Mutating an antibody Fv against serine acetyltransferase

The surface this antibody covers on serine acetyltransferase from Micrococcales is mostly loops, rich in aspartate and dotted with proline and arginine, with some helix alongside. Every structure and binding effect described here is computed, and none is measured.

The target sequence is: MIRRRAPRPSTGTDSDPTTRLRLDDPGRQGWTLAEGRAHYRELVASDLPRNPYLPWRTTIRVLRAGQVLYRCKGPVAFVLRRIVSVADSVWTRGLMGSEIPTMVWFGPALRLPHAGRGLMIHSTCRIGDGVTIYHHVSLGVRDGRPGPTIGDDVEIGAGAAVLGPIRVGDGGKVGANAVVTKDTEPGRTYVGIPARPLGS

The starting Fv is: VH: DVQLQESGPGLVKPSQSLSLTCTVTGYSINFLSRRNWIRQFPGNELEWMGYILLKGYPRYNPSLKSRISITRDTSKNQFFLQLNPVTTEDTATYYCARQGYEDRNFAYWGQGTLVTVSA VL: DIKMTQSPSLMSASPGEKVTMTCSASSSIDFLYWYQQKPRSSPKPWIYLTTKLASGVPARFSGSGSGTSYSLTISSMEAEDAATYYCQQHSPRPFTFGAGTKLEIK

Backbone model:
């Protein structure tokens, strides 16, 4: 089989300005509970069409409740955060075997196949809109540096590891069991260990 | 060649619903983009109204959030704008535009359709 | 919302003149986009990611800037460059446009 061109090396962030596009992360906002409830309803409504089974939806609801309550103020929000923390400990951490930190901003229209089973996501990660994260994915730190930023409409295949302060470009894909330690180009599929762009 | 074309009624009465269709045609299928609605008022001011992601999630300008709905029909390669209710201040030329993921540029615009809101 | 302020609102230039128009943002943005519009036409992408020329844009055009201050420059004005130029920011949402700079040929 003759290759049409040599594989490009995975490059760092300095040569591709699109890897620097910011995500819309609201940060800590001091929402009232009424504002938080509205945000929760909007986020869950965006997620449910993409998570059709009850266990998938359970992970989603626990995550979204925690996500919203982290950004709310007041003593009722404080109590509700503790209740959601228990639900996270029992369902997400206990039954699914996952670490999905609620302080991380996950963009709307999130899809977590198999209820996010085995996910390990570091609290320094940022996740864009319309992302799919298959089971047993690790989004983690590397060499003590923060975890990755995942762009909009990215799909991360089962068992993949995305490590360090890198960006997975919008519309891209990470193949099953790939290990990504450098920025990826938007719209491209990366596979292997170390991950490299699939064909062209 | 990607082409976008707006269609819908050019005249709408106040308090009613404005409905527009954007039909996308071309020889390459581009699934990795945002499909936007942008309007231009008679004084030439441009306003981004919202977009819909390929996976069906819309994002709206907060100024329109209670009145706007953007949906899609992937089988017909179309997406839709609904603005309800409208006032005379919604008189504008309405454009659909494709925004790339790579650079987020509005690389392709339709011709635009004038919608007049009057009694 | 980030307000985009373009200056001047109207300008004229003779053929061969260097033209510079500015766009400022009410707070820091990552990249600026420019669109050209001629009468009875839809806006056309002109400059994206602050400095990159869209397909078919003559090399006499350039974009520069960072933070809150950006500019579009034409090194040597030509008659076909007469148009209205809009700047636009894409992050954060809502995406916002400047009011436009109308450039006329003398």
């Amino acid at each position: 089989m003759i290759r049409r061109r040599a594989p490009r090396p995975s490059t760092g962030t300095d040569s591709d300005p699109t890897t620097r596009l910011r995500l819309d992360d609201p940060g800590r906002q001091g929402w009232t509970l009424a504002e938080g409830r509205a945000h929760y309803r909007e986020l869950v409504a965006s997620d449910l069409p993409r998570n059709p089974y009850l266990p998938w939806r359970t992970t989603i609801r626990v995550l979204r409740a925690g996500q919203v309550l982290y950004r709310c103020k007041g003593p009722v929000a404080f109590v509700l955060r503790r209740i959601v923390s228990v639900a996270d400990s029992v369902w997400t951490r206990g039954l699914m075997g996952s670490e999905i930190p609620t302080m991380v901003w996950f963009g709307p229209a999130l899809r977590l196949p198999h209820a996010g089973r085995g996910l390990m996501i570091h609290s320094t990660c940022r996740i864009g809109d319309g992302v799919t994260i298959y089971h047993h994915v690790s989004l983690g730190v590397r060499d003590g540096r923060p975890g990755p930023t995942i762009g909009d409409d990215v799909e991360i295949g089962a068992g993949a590891a995305v490590l360090g302060p890198i960006r997975v470009g919008d519309g891209g894909k990470v193949g099953a069991n790939a290990v990504v330690t450098k920025d990826t180009e938007p719209g491209r599929t990366y596979v292997g260990i170390p991950a490299r762009p699939l064909g062209s | 060649d990607v082409q976008l074309q707006e269609s819908g009624p050019g005249l709408v009465k106040p308090s009613q619903s404005l409905s527009l269709t954007c039909t996308v045609t071309g020889y390459s299928i581009n699934f990795l983009s945002r499909r936007n609605w942008i309007r231009q008022f008679p004084g030439n001011e441009l306003e981004w109204m919202g977009y819909i992601l390929l996976k069906g999630y819309p994002r709206y300008n907060p100024s329109l959030k209670s009145r706007i709905s953007i949906t899609r029909d992937t089988s017909k390669n179309q997406f839709f704008l609904q603005l309800n209710p409208v006032t005379t201040e919604d008189t504008a030329t309405y454009y659909c535009a494709r925004q790339g993921y790579e650079d987020r540029n509005f690389a392709y615009w339709g011709q635009g359709t004038l919608v007049t809101v009057s009694a | 919302d980030i307000k985009m302020t373009q200056s001047p609102s109207l300008m004229s230039a003779s053929p061969g003149e260097k033209v510079t128009m500015t766009c400022s943002a009410s707070s820091s943005i990552d990249f600026l986009y420019w669109y050209q519009q001629k009468p009875r036409s839809s806006p056309k992408p002109w400059i994206y990611l602050t400095t990159k020329l869209a397909s078919g844009v003559p090399a006499r055009f350039s974009g520069s800037g960072s933070g809150t201050s950006y500019s579009l420059t034409i090194s040597s004005m030509e008659a076909e460059d007469a148009a209205t130029y809009y700047c636009q920011q894409h992050s954060p949402r809502p995406f916002t446009f400047g009011a436009g700079t109308k450039l006329e040929i003398k």

Numbering is sequential along each chain. Antibody residues are labelled heavy-chain or light-chain, and residues without a chain label belong to the target. Each design mutates the best one so far, called the template, and is compared with it.

The first design combines heavy-chain L53R with light-chain Y33F+P92A. The CDR-H2 leucine packs against target D129, while the tyrosine and proline only graze L21 and D24. The result is a large predicted loss, and the template stays. No reliable pose emerges. Arginine might seem a natural partner for aspartate, but its length may be awkward here, and either light-chain mutation could also be responsible.

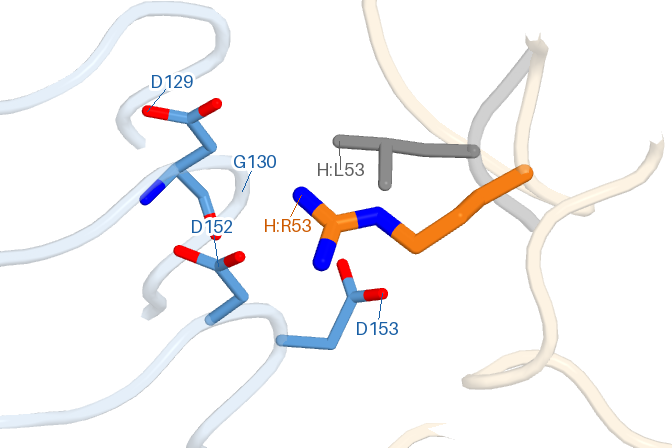
Heavy-chain L53R is overlaid on the template's pose near target D129, D152 and D153, with the old side chain gray, the new one orange and target residues blue. Throughout, dashed lines are the polar contacts of just the one model drawn; some don't hold up in repeat predictions, and the text doesn't count them.

Next comes heavy-chain Y57F with light-chain K52R. The tyrosine rests on target S46, P108 and A109, and the CDR-L2 lysine brushes P17. The modelled interaction gets much weaker, so both are dropped. The model cannot place the antibody with confidence, and the old contacts do not explain why such conservative changes cost so much.

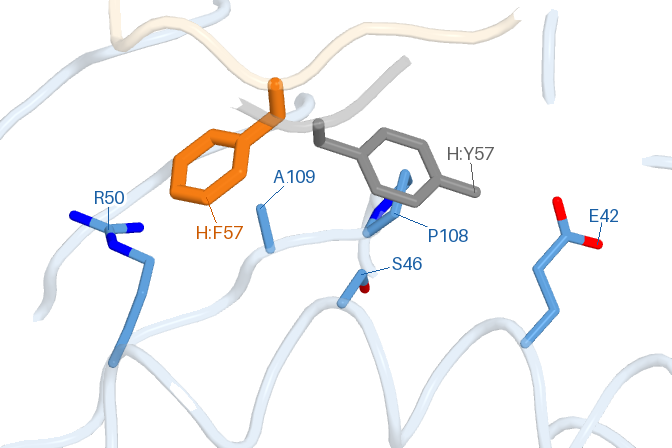
Heavy-chain Y57F is shown with target S46, R50, P108 and A109.

Heavy-chain L32Y+Y57F is then paired with light-chain K52L. The tyrosine and lysine start from those same contacts, and the CDR-H1 leucine lies at the edge of target G171 and G187. Again the predicted loss is large, with no dependable pose. This design and the previous one both remove the tyrosine hydroxyl and the lysine, so neither change can be singled out.

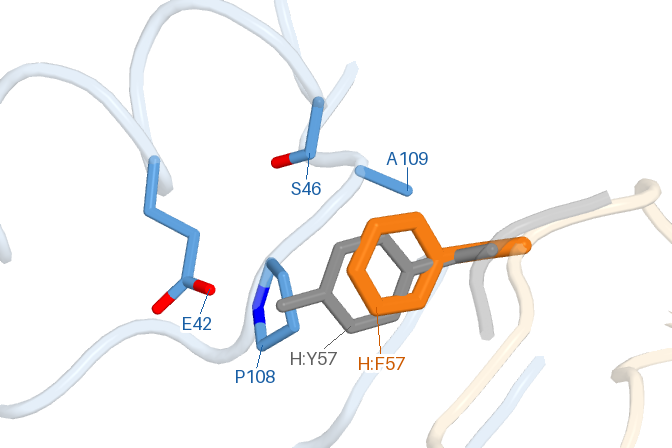
Heavy-chain Y57F is shown with target E42, S46, P108 and A109.

Heavy-chain L53I+Y57L+R59V reworks CDR-H2. The leucine contacts target D129, the tyrosine covers S46, P108 and A109, and the arginine packs on P108 while forming a salt bridge to D129. This brings a large predicted gain and becomes the template.

The pose shifts. Heavy-chain I53 now lies against D129, D152 and D153, heavy-chain L57 keeps P108 and A109, and heavy-chain V59 hardly reaches D129. Elsewhere, heavy-chain R34 adds a salt bridge to D24, heavy-chain I29 and L32 meet P186, and heavy-chain Y101 lets go of D153. More compact side chains may let the loop settle better against the target, though no single mutation can take the credit.

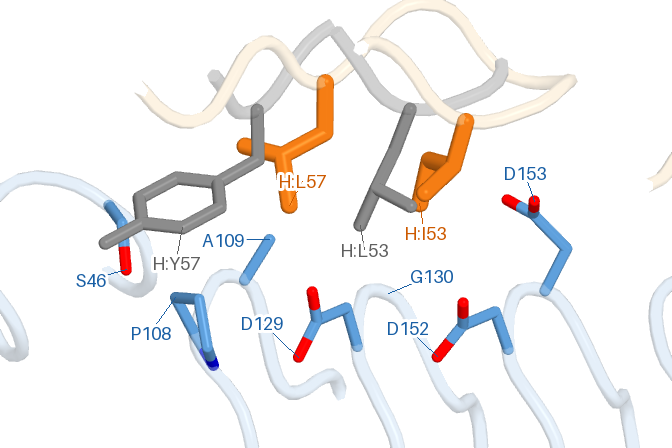
Heavy-chain L53I+Y57L is shown with target S46, P108, A109, D129, D152 and D153.

Heavy-chain N105P+F106I alters CDR-H3 residues that have no lasting contact with the target. Predicted binding falls sharply, and the template is kept. Without a credible pose, the explanation can only be inferred: proline restricts the backbone, and the phenylalanine may support the loop that presents the neighbouring heavy-chain R104.

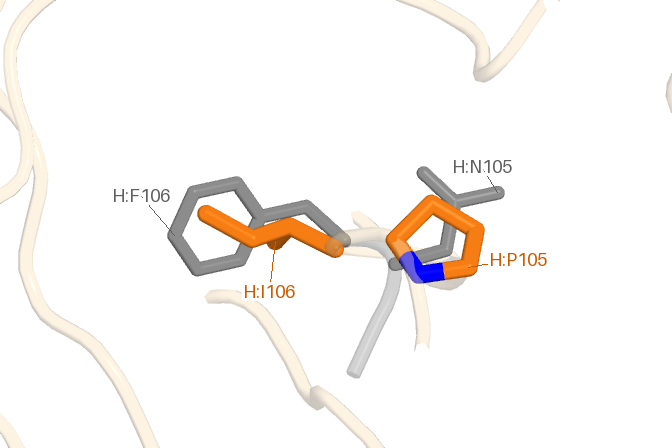
Heavy-chain N105P+F106I is overlaid on the template's pose, with no target residue close enough to draw.

The following design joins heavy-chain L32Y to light-chain K52Q. In this template the leucine packs against target P186, and the lysine skims P17. The modelled interaction gets weaker, so neither is retained. In a shifted pose, the tyrosine lies on D170 and G187, the glutamine finds no steady partner, and heavy-chain I29 leaves P186. The bulkier ring may push CDR-H1 off the proline, although the lost lysine could also matter.

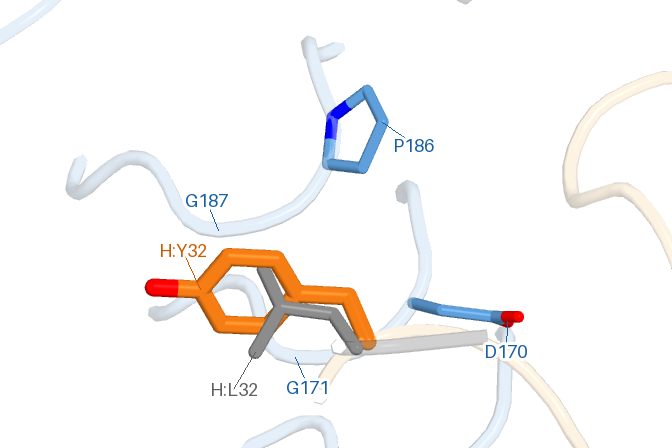
Heavy-chain L32Y is shown with target D170, G171, P186 and G187.

Heavy-chain I29T with light-chain R93S replaces an isoleucine touching target P186 and a CDR-L3 arginine that lies on D24 and pairs with D129. A large predicted loss rules the pair out, and the pose is uncertain. Serine has neither arginine's reach nor its charge, which makes the missing salt bridge a plausible cause.

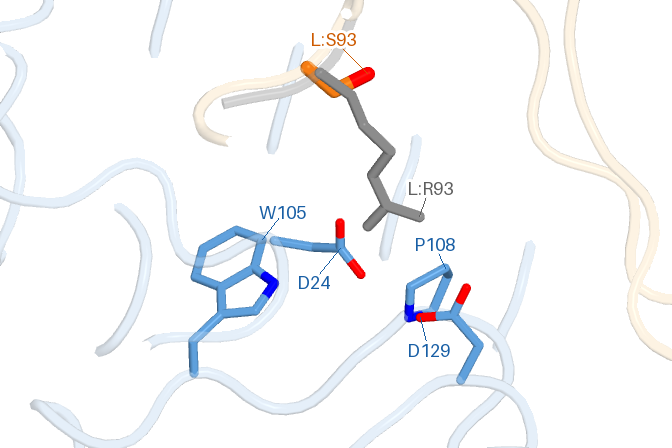
Light-chain R93S is overlaid on the template's pose near target D24, W105, P108 and D129.

Heavy-chain D103T is combined with light-chain P92G+R93L. The aspartate grazes target L21, the proline packs against P26, and the arginine holds D24 and D129 as before. Here too the modelled interaction is far weaker, and the template stands. No convincing complex forms. Leucine cannot pair with an acid, and glycine may loosen CDR-L3, but these effects cannot be separated from the heavy-chain change.

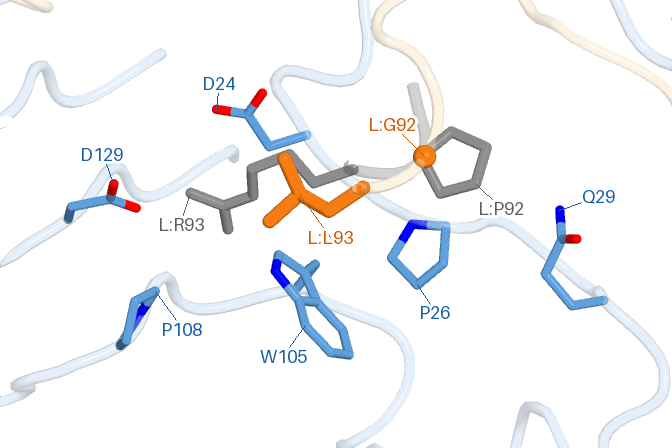
Light-chain P92G+R93L is overlaid on the template's pose near target D24, P26 and D129.

Light-chain S28M+L49D changes a serine lightly touching target R3, R4 and Q29, and a leucine packed against L21. The outcome is a predicted loss, and both are set aside. The methionine only brushes Q29, and the aspartate makes no stable contact. As the pose moves, light-chain F31 loses L21 and heavy-chain I29 and L32 lose P186, while heavy-chain S33 gains a hydrogen bond to D170. A charged group probably suits the nonpolar L21 contact poorly.

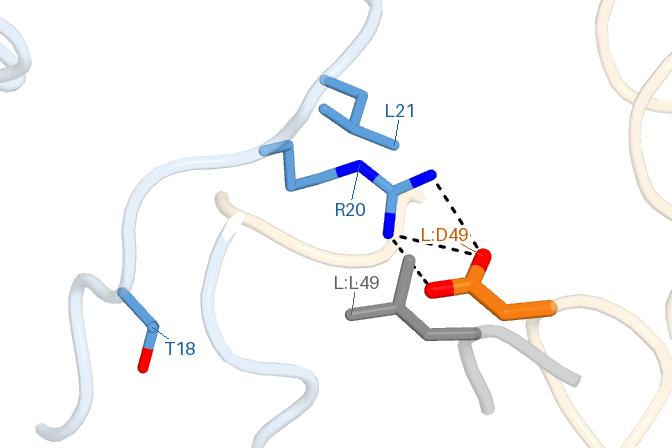
Light-chain L49D is shown with target T18, R20 and L21.

In heavy-chain I29Y+D103N, the isoleucine being replaced sits on target P186 and the aspartate just reaches L21. The modelled interaction weakens greatly, leaving the template unchanged. There is no trustworthy pose to inspect. Tyrosine may crowd CDR-H1, or the aspartate may help shape CDR-H3 despite its marginal contact.

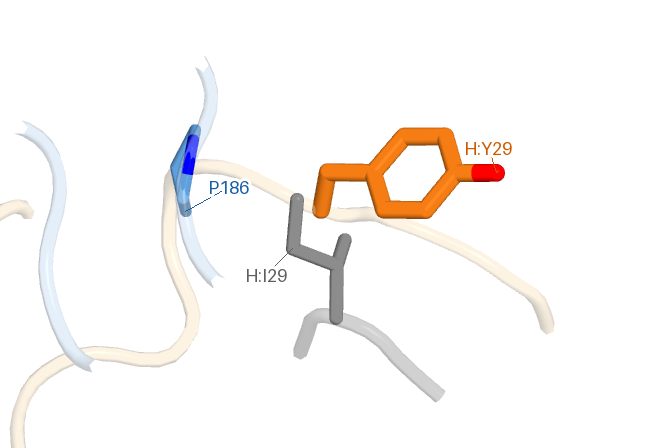
Heavy-chain I29Y is overlaid on the template's pose beside target P186.

Heavy-chain I29S+L57Y changes that same isoleucine on target P186, along with the leucine covering P108 and A109. The modelled interaction gets stronger, and this design becomes the template. The serine has no steady target contact, while the restored tyrosine reaches S46 as well as both of the leucine's partners. Light-chain D30 also packs against R22. The broader ring may cover this patch better, though the serine could contribute indirectly. The isoleucine's contact with P186 appears dispensable.

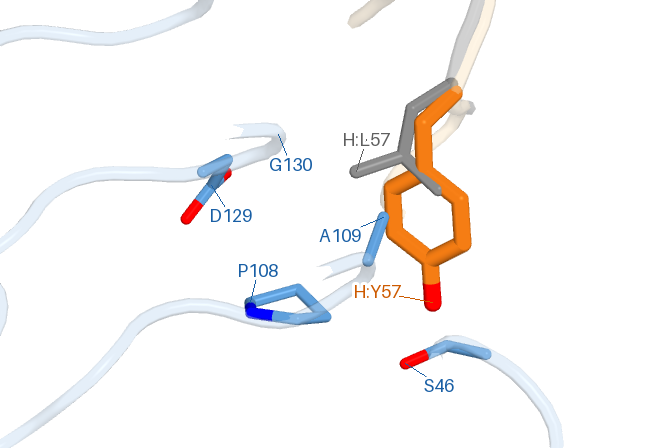
Heavy-chain L57Y is shown with target S46, P108, A109 and D129.

Heavy-chain Y51W+Y101K replaces two tyrosines: the first hydrogen-bonds to target D129, and the second lies across G169, D170 and P186. The predicted loss is large, and neither mutation is carried forward. The antibody's placement becomes unreliable. Tryptophan is bulkier and lacks the hydroxyl, while lysine, despite the nearby acid, offers no flat face for packing. Either could account for the result.

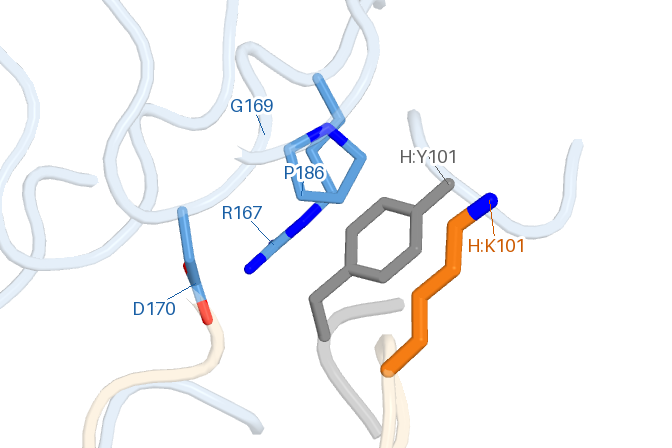
Heavy-chain Y101K is shown with target R167, G169, D170 and P186.

Next is heavy-chain L32M+R104F. The leucine rests on target P186, and the CDR-H3 arginine packs against L23 while forming salt bridges to D152 and D170. This makes the modelled interaction much weaker, so the template holds. In the shifted pose, phenylalanine contacts L21 and L23, methionine has no regular partner, and heavy-chain K65 loses its salt bridge to E42. Light-chain K52 and R93 gain salt bridges to D16 and D24, respectively. These additions apparently do not make up for leaving D152 and D170 without the arginine and P186 without the leucine.

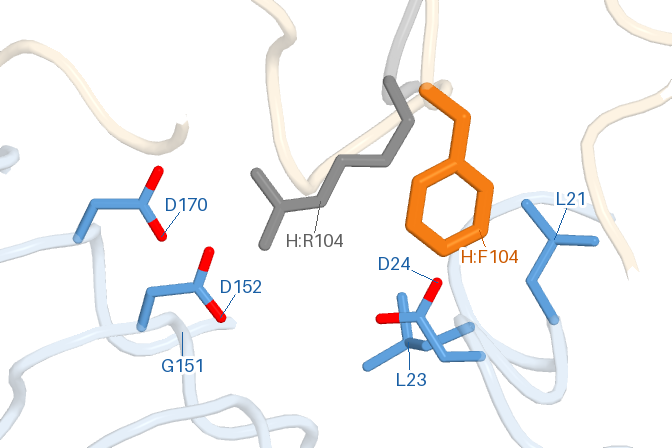
Heavy-chain R104F is shown with target L21, L23, D152 and D170.

Heavy-chain R34H+K55N is tried with light-chain D30Y. The arginine forms salt bridges to target D24, D129 and D152. The lysine contacts D153, including through a backbone hydrogen bond, but lies near the like-charged R50. The aspartate pairs with R22. Predicted binding drops steeply, with no well-defined pose, and the design is discarded. Any relief of repulsion near R50 is probably outweighed by removing charge pairs from both chains.

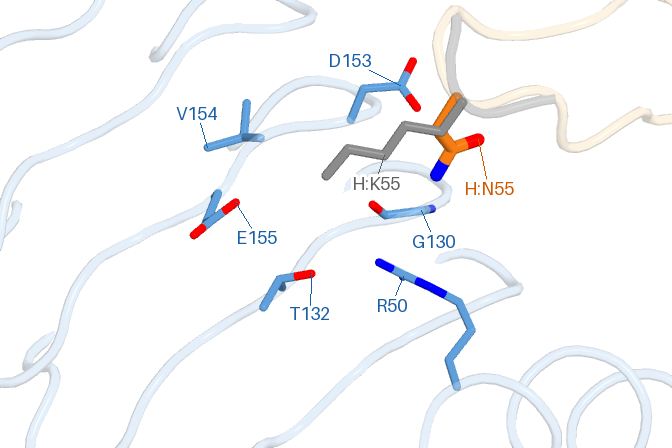
Heavy-chain K55N is overlaid on the template's pose near target R50, T132 and D153.

Heavy-chain S29N+R34T changes a serine with no steady target contact and the same arginine that bridges D24, D129 and D152. A large predicted loss follows, and the template remains. Once more the pose is unresolved. Threonine, like histidine before it, is shorter than arginine and lacks its dependable positive charge. That suggests the acidic cluster needs the arginine, although neither replacement is tested alone.

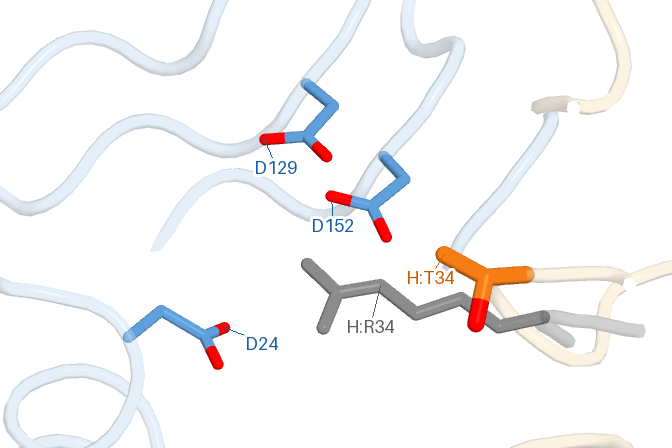
Heavy-chain R34T is shown with target D24, D129 and D152.

The best design overall carries heavy-chain I29S+L53I+R59V, with the tyrosine at heavy-chain position 57 restored and the light chain unchanged. It shows a large predicted gain over the start, and its interface is modelled with confidence.

Its sequence is: VH: DVQLQESGPGLVKPSQSLSLTCTVTGYSSNFLSRRNWIRQFPGNELEWMGYIILKGYPVYNPSLKSRISITRDTSKNQFFLQLNPVTTEDTATYYCARQGYEDRNFAYWGQGTLVTVSA VL: DIKMTQSPSLMSASPGEKVTMTCSASSSIDFLYWYQQKPRSSPKPWIYLTTKLASGVPARFSGSGSGTSYSLTISSMEAEDAATYYCQQHSPRPFTFGAGTKLEIK

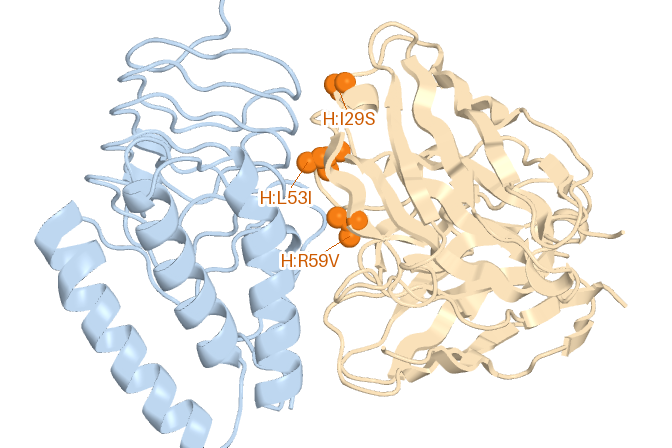
The whole final complex is shown with the target pale blue, the binder pale orange and side chains that differ from the start as orange spheres.

The predictions favor long, positively charged side chains facing this target's aspartates: heavy-chain R34 at D24, D129 and D152, heavy-chain R104 at D152 and D170, and light-chain R93 at D129. Heavy-chain Y51 adds a hydrogen bond to D129. Around them, light-chain D30 and heavy-chain E102 supply acids for R22 and R167, and heavy-chain K65 pairs with E42. More positive charge is not automatically favored, since the preferred CDR-H2 has compact, branched residues at heavy-chain positions 53 and 59.

For packing, the predictions favor tyrosine at heavy-chain position 57 over S46, P108 and A109, tyrosine at heavy-chain position 101 and leucine at heavy-chain position 32 against P186, and a nonpolar residue at light-chain position 49. A small serine suits heavy-chain position 29. They argue against removing the central arginines, adding bulk to CDR-H1, or disturbing likely loop supports such as light-chain P92 and heavy-chain N105 and F106. Because every design changes several residues together, these preferences are firmer as a pattern than at any single position.